Student: The target is a DUF4783 domain-containing protein from Cytophagales.

Target sequence: MFKIKHLFYGLVLFFAASNAIAQNGAALNNIQEAIKIGSSRELAKYLSNNVEINFDNESAIYSQNQAEFVLKEFFMKYPPRDFQVSHQGSSSKGQLRYAIGKYICEDTSFVVLIRMKNIDGEYIVINLTFNKE

Starting minibinder: MITLEEALEAARSGDPKNIEIVLKFLEQHPDKKQEYLDTVVLTILDGNLDYFIAFYKEYEKRQ

Backbone model:
């Protein structure tokens, strides 16, 4: 029992690292849920005010409010039945993150690419791509 | 054995014929797979989307 301080120091270090990973992942979890339920309003909360959105090789740069409207139209045309992130990763210093997922609709599916940049400790979406399979 | 620099040159190339070079590099380094995958994906994404989609389709087939 008195030797537990070495285990406790190891646990504390592990816990601190796990907390940092959880904080970095919280934005992606919320983004994934917003897409899964087809909520352009919730998704827009994570978008840059200069976000690039690509729909099948047609891309434009939108303000956050403009992005909400075009995403609403996309979700209405292609209501999501499911969305699952299959891969995610980051640059070595964590400045950039990406996530790749599958957006499943009634008759079609999309590969979705989410690119984020760390701005002042928050991950903000700078590029969002929907590419029909 | 494919080097990291060769794999990054292939990732920057945008040429679909070079996707196999990138995939073989990843297969040669299973102990660093996630680190090298992140590096390669971020390098490809600095280029063009069509190349990334082609790469990702081939990558998924092999998983």
């Amino acid at each position: 029992m008195f030797k537990i301080k070495h285990l406790f120091y190891g646990l504390v270090l592990f816990f601190a690292a796990s907390n940092a990973i959880a904080q970095n992942g919280a934005a992606l979890n919320n983004i994934q849920e917003a897409i899964k339920i087809g909520s352009s309003r919730e998704l827009a909360k994570y978008l840059s005010n200069n976000v690039e959105i690509n729909f099948d090789n047609e891309s434009a740069i939108y303000s956050q409010n403009q992005a909400e409207f075009v995403l609403k139209e996309f979700f209405m045309k292609y209501p999501p039945r499911d969305f699952q992130v299959s891969h995610q990763g980051s640059s070595s210093k964590g400045q950039l993150r990406y996530a790749i997922g599958k957006y499943i609709c009634e008759d079609t599916s999309f590969v979705v690419l989410i690119r984020m940049k760390n701005i002042d400790g928050e991950y903000i979406v700078i590029n969002l791509t929907f590419n029909k399979e | 054995m494919i080097t990291l620099e060769e794999a990054l040159e292939a990732a920057r190339s945008g040429d679909p014929k070079n996707i196999e070079i990138v995939l073989k590099f990843l297969e040669q380094h299973p102990d660093k797979k996630q680190e090298y995958l992140d590096t390669v994906v971020l390098t490809i994404l600095d280029g063009n989307l069509d190349y990334f989609i082609a790469f990702y389709k081939e990558y998924e087939k092999r998983q």

Tutor: All structures here are models, and all effects on binding are predicted from them rather than measured.

Student: What does G14N do to the binder?

Tutor: It ranks higher and becomes the incumbent. Neither glycine nor asparagine at this loop position keeps a target contact. Binder Leu45 now meets target Tyr98, but the contacts don't explain how the edit helps.

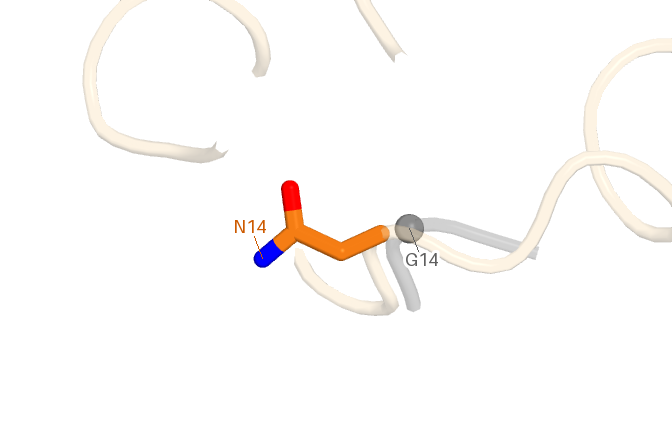
G14N has no target residue near enough to draw; close-ups show old side chains in gray, new ones in orange and target residues in blue. Dashes in these pictures mark polar contacts in a single prediction; the discussion ignores those that don't recur across predictions.

Student: What about L42R/F52L?

Tutor: Predicted binding is much weaker, with no reliable placement of the binder. In the incumbent, Leu42 on helix 3 lies against target Ser91 and Tyr98, and Phe52 on helix 4 against target Ile100. Adding charge and removing a ring may both disrupt that packing.

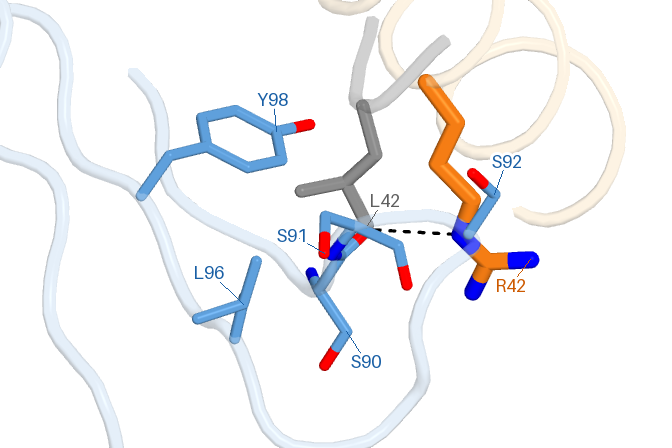
L42R beside target Ser90, Ser91, Leu96 and Tyr98.

Student: And D46Y/Y56D?

Tutor: This candidate ranks far lower, and its pose is also uncertain. Binder Asp46 normally forms a salt bridge with target Arg115, while binder Tyr56 hydrogen-bonds to target Ser86 and covers His87, Ile100 and Val111. A short, charged aspartate probably suits that largely nonpolar patch poorly, though either edit could be responsible.

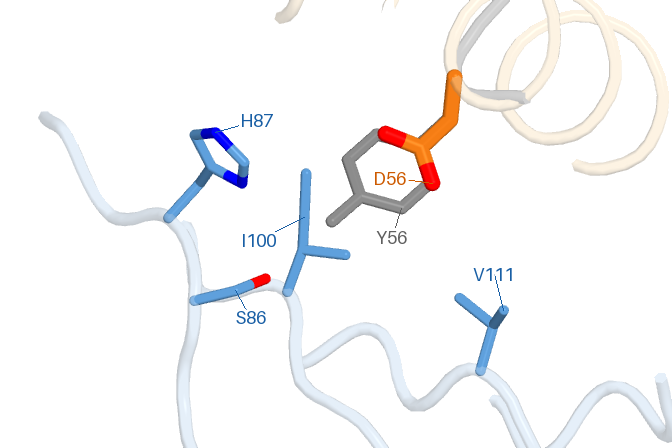
Y56D, overlaid on the incumbent's pose, with target Ser86, His87, Ile100 and Val111.

Student: How does D38L/L42N fare?

Tutor: It is expected to reduce affinity greatly, and no dependable pose emerges. Binder Asp38 hydrogen-bonds to target Tyr98 and the Ser90 backbone, which a leucine side chain cannot do. Asparagine meanwhile makes binder position 42 polar.

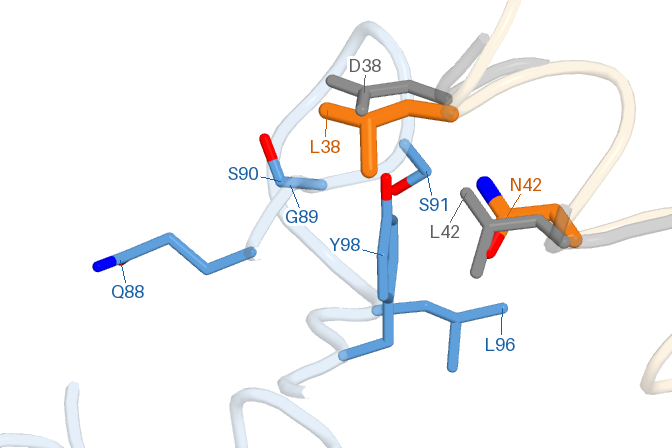
D38L/L42N, overlaid on the incumbent's pose, with target Gly89, Ser90, Ser91 and Tyr98.

Student: What happens with Y51H?

Tutor: Predicted binding is sharply reduced. Neither residue steadily touches the target, though binder Leu45 loses target Tyr98. Perhaps the tyrosine supports the binder's own fold; the contacts hardly explain so large a drop.

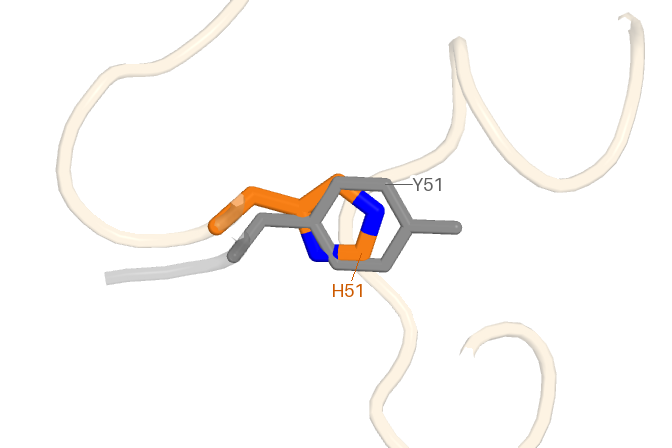
Y51H, with no target residue close enough to show.

Student: And D46E/F52L?

Tutor: It is far inferior by the score. Binder Glu46 keeps the charge but loses the salt bridge to target Arg115, and binder Leu52 touches target Leu113 instead of Ile100. The two effects cannot be separated here.

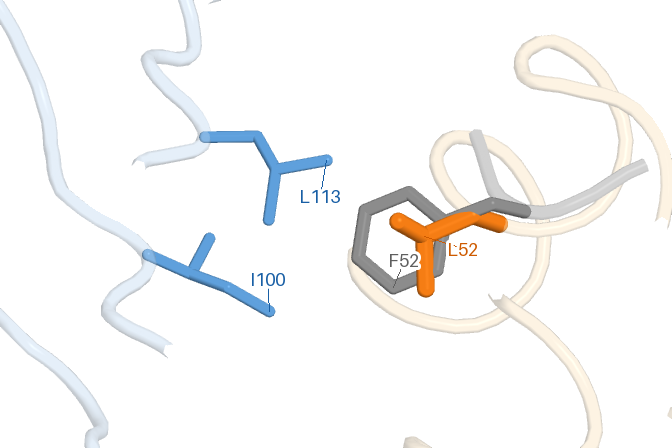
F52L with target Ile100 and Leu113.

Student: What does L37F/I53L do?

Tutor: Predicted binding is stronger, so both edits join G14N. Binder Leu37 only grazes target Tyr98, whereas phenylalanine rests on target His87. Binder Leu53 keeps target Asn131 but loses Val111, and binder Leu49 gains target Asn54. The new packing may outweigh the loss of hydrogen bonds to target Ser86 and Ser90 and of the Arg115 salt bridge, but neither edit earns sole credit.

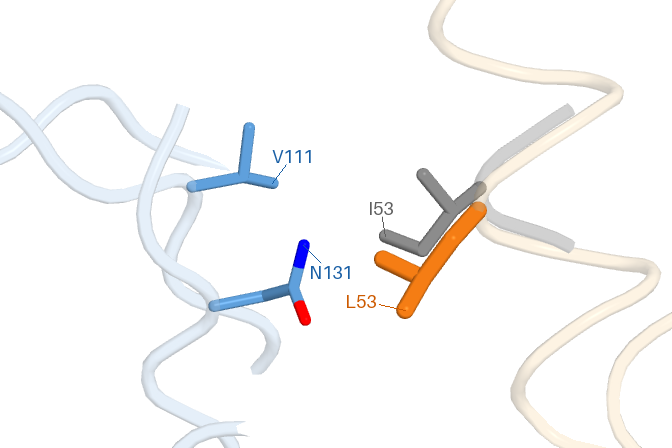
I53L with target Val111 and Asn131.

Student: How about D38S/V41A?

Tutor: It ranks lower. Both smaller residues still touch target Tyr98, and serine keeps the hydrogen bond to it. The cost may lie in shifts elsewhere: binder Leu49 leaves target Asn54 and Thr129, and binder Leu45 loses its backbone hydrogen bond to target Arg115.

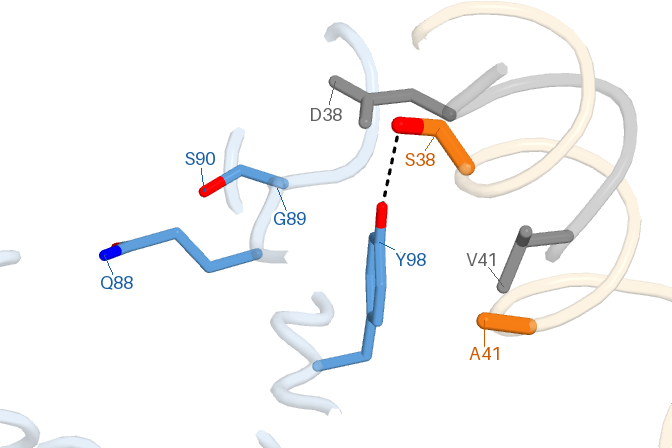
D38S/V41A with target Gln88, Gly89, Ser90 and Tyr98.

Student: And F37S/L45V?

Tutor: Predicted binding is much weaker. Binder Ser37 gives up target His87, while binder Val45 retains target Leu113 but loses Tyr98 and Arg115. Both side chains seem too short to preserve helix 3's packing.

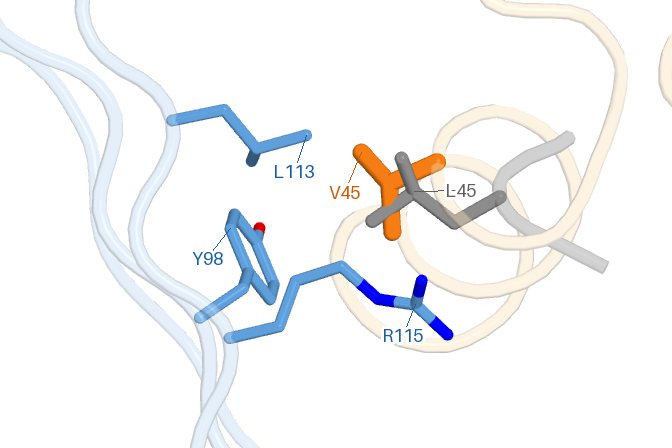
L45V with target Tyr98, Leu113 and Arg115.

Student: What comes of L53G/E60N?

Tutor: The candidate ranks far lower. Binder Gly53 scarcely reaches target Asn131, and position 60 loses its faint contact with target His87. Glycine has no side chain to pack and may also destabilize helix 4.

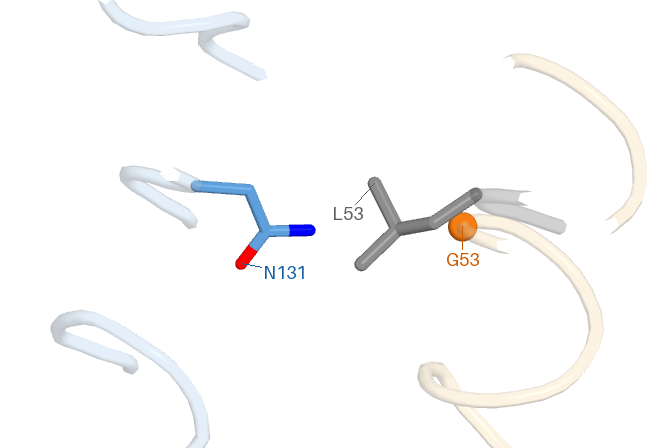
L53G beside target Asn131.

Student: What about Q34M/Y59I?

Tutor: A large reduction in affinity is expected. Methionine cannot replace the hydrogen bond from binder Gln34 to the backbone of target Gln88. Binder Ile59 only brushes target His87, where the tyrosine sits snugly. Either loss could matter.

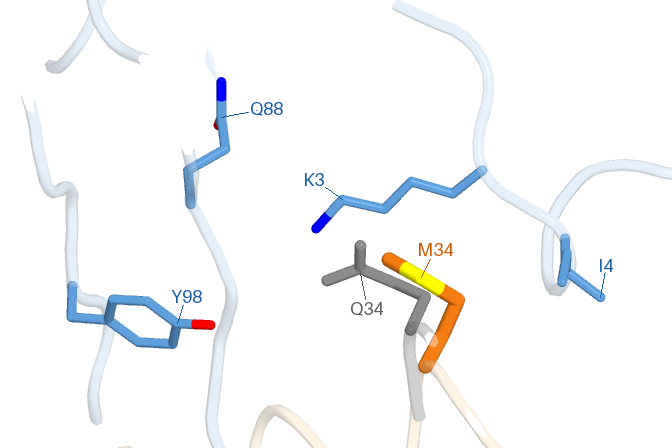
Q34M with target Lys3, Ile4, Gln88 and Tyr98.

Student: And F52N alone?

Tutor: By the score, it is far inferior. The incumbent's Phe52 spans target Ile100 and Leu113, and asparagine holds neither. That suggests this hydrophobic patch needs a large nonpolar partner.

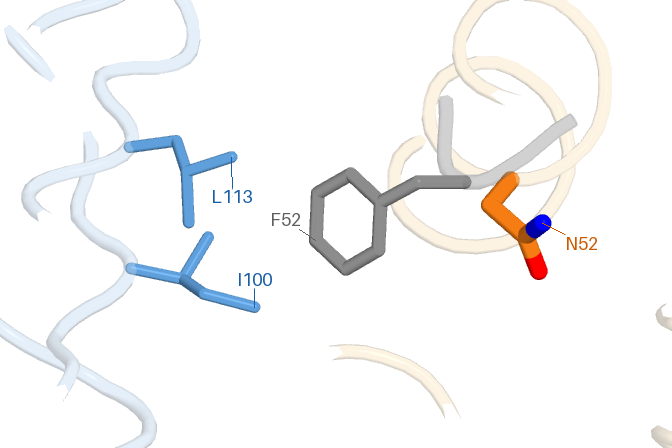
F52N with target Ile100 and Leu113.

Student: How does L42I/Y59D compare?

Tutor: Predicted binding is reduced. Binder Ile42 keeps target Ser91 and Tyr98 and adds Ser90, but binder Asp59 loses target His87, and binder Leu49 leaves target Asn54 and Thr129. The losses plausibly outweigh the gains.

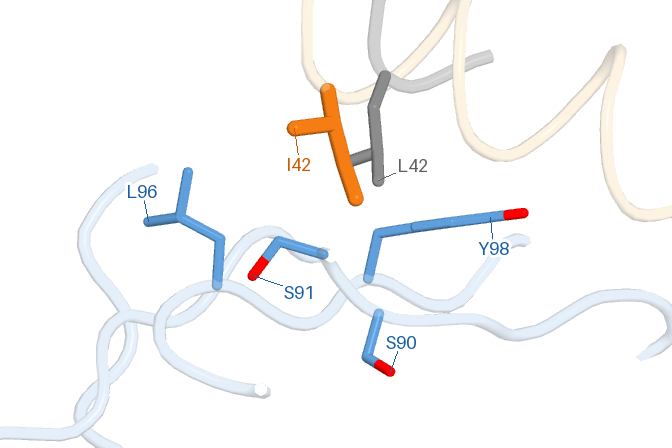
L42I with target Ser90, Ser91, Leu96 and Tyr98.

Student: And Y59A/E60D?

Tutor: It ranks far lower. Neither shortened residue reaches target His87, and binder Tyr56 loses target Val111. Each replacement of binder Tyr59 weakens its His87 contact, which suggests the ring matters, although each comes with another edit.

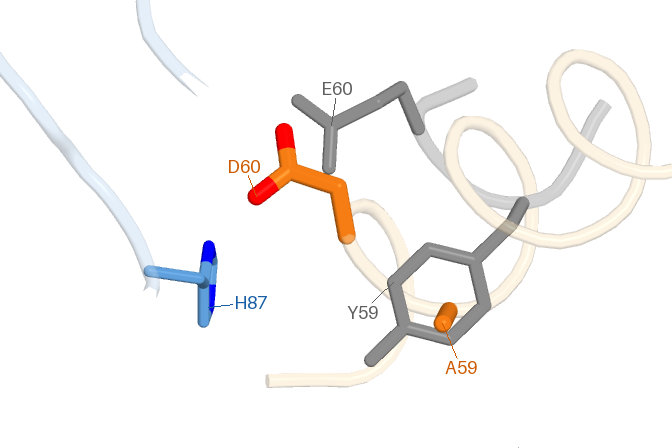
Y59A/E60D beside target His87.

Student: What does L26A/L45T do?

Tutor: Predicted binding is greatly reduced. Binder Thr45 still meets target Leu113 and hydrogen-bonds to Arg115, but it is more polar than leucine and misses target Tyr98. Binder position 26, on helix 2, has no steady target contact either way, so trimming it may instead loosen the fold.

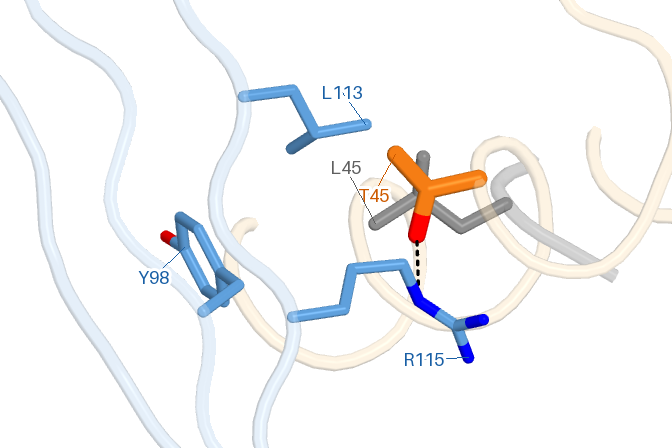
L45T with target Tyr98, Leu113 and Arg115.

Student: How about F52H?

Tutor: It is expected to reduce affinity sharply. Histidine only skims target Ile100 and loses Leu113. A ring alone seems insufficient; phenylalanine's size and hydrophobicity probably both count.

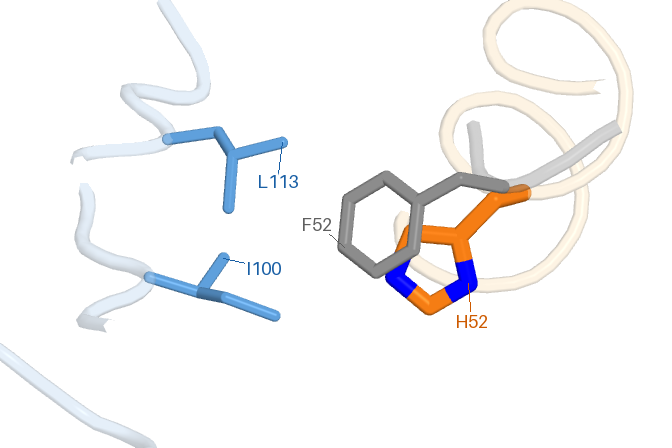
F52H with target Ile100 and Leu113.

Student: And L53F/E60I?

Tutor: This candidate is superior by the score, and both edits carry forward. Binder Phe53 keeps target Asn131 and adds Val111 and Thr129, although binder Leu49 leaves target Asn54. Binder Ile60, like the glutamate, hardly touches target His87. The broader ring is a plausible cause, but this pair doesn't isolate it.

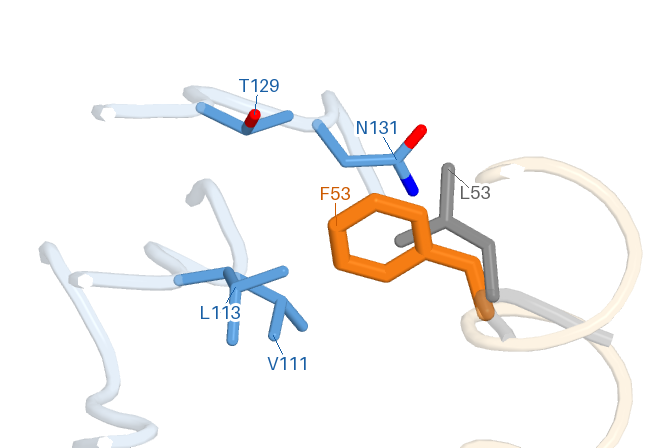
L53F with target Val111, Leu113, Thr129 and Asn131.

Student: What happens with V41F/L45F?

Tutor: It ranks far lower. Both positions keep their side-chain partners, while binder Phe41 adds target Ile100 and Leu113, and binder Phe45 adds target Asn127. However, the backbone hydrogen bond to target Arg115 disappears. The rings may crowd a patch that binder Phe52 already occupies.

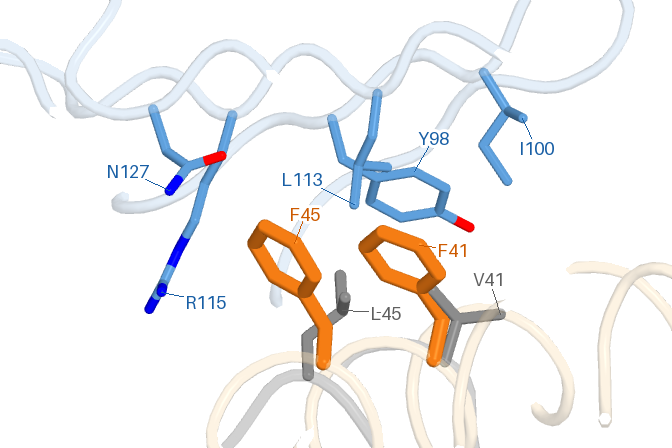
V41F/L45F with target Tyr98, Ile100, Leu113, Arg115 and Asn127.

Student: And F53I?

Tutor: Predicted binding is weaker. Isoleucine retains target Asn131 but loses Val111 and Thr129. This single edit shows phenylalanine is favored over the starting residue, probably because its ring covers more of the target's strands.

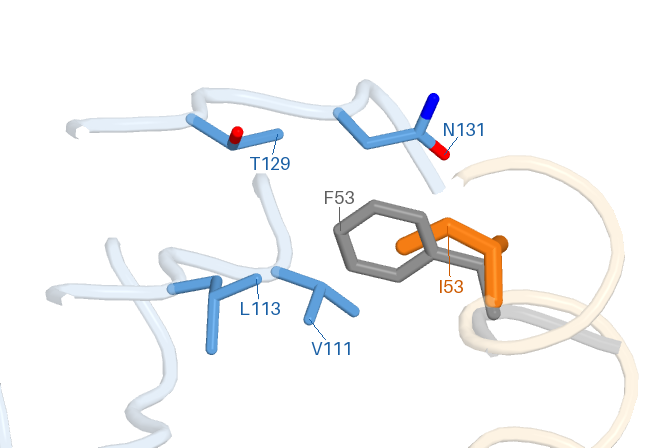
F53I with target Val111, Leu113, Thr129 and Asn131.

Student: Which design is best overall?

Tutor: The incumbent, carrying G14N/L37F/I53F/E60I. It ranks far higher than the start, and its interface is predicted with confidence.

Final sequence: MITLEEALEAARSNDPKNIEIVLKFLEQHPDKKQEYFDTVVLTILDGNLDYFFAFYKEYIKRQ

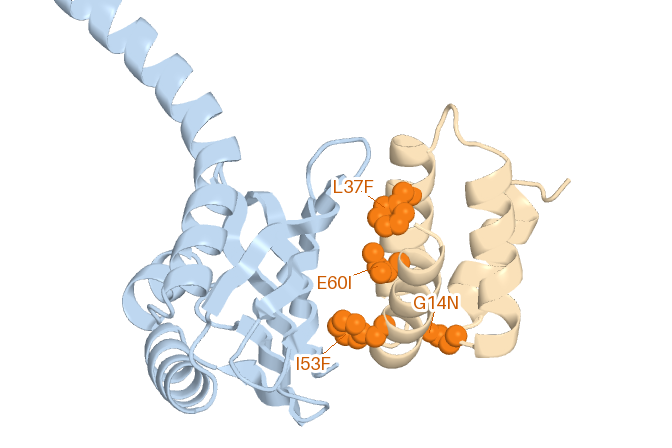
The final complex, with the target pale blue, the binder pale orange and side chains that differ from the start as orange spheres.

Student: What does this target want from a binder?

Tutor: The predictions favor two helices laying mostly nonpolar side chains across the target's strands. On binder helix 4, that means aromatics: Phe52 on target Ile100 and Leu113, Phe53 on target Val111, Thr129 and Asn131, and Tyr56 and Tyr59 around target His87. Single edits support the two phenylalanines most directly.

On binder helix 3, they favor Phe37 against target His87 and Tyr98, then medium aliphatics: Val41 and Leu42 on target Tyr98, and Leu45 on target Leu113 and Arg115. Binder Gln34 and Asp38 supply hydrogen bonds to the target's Gln88 backbone and Tyr98, respectively.

They disfavor shrinking the packing residues or making them polar, and enlarging binder positions 41 and 45 together. Away from the interface, they favor Asn14 and keeping Tyr51 in the binder.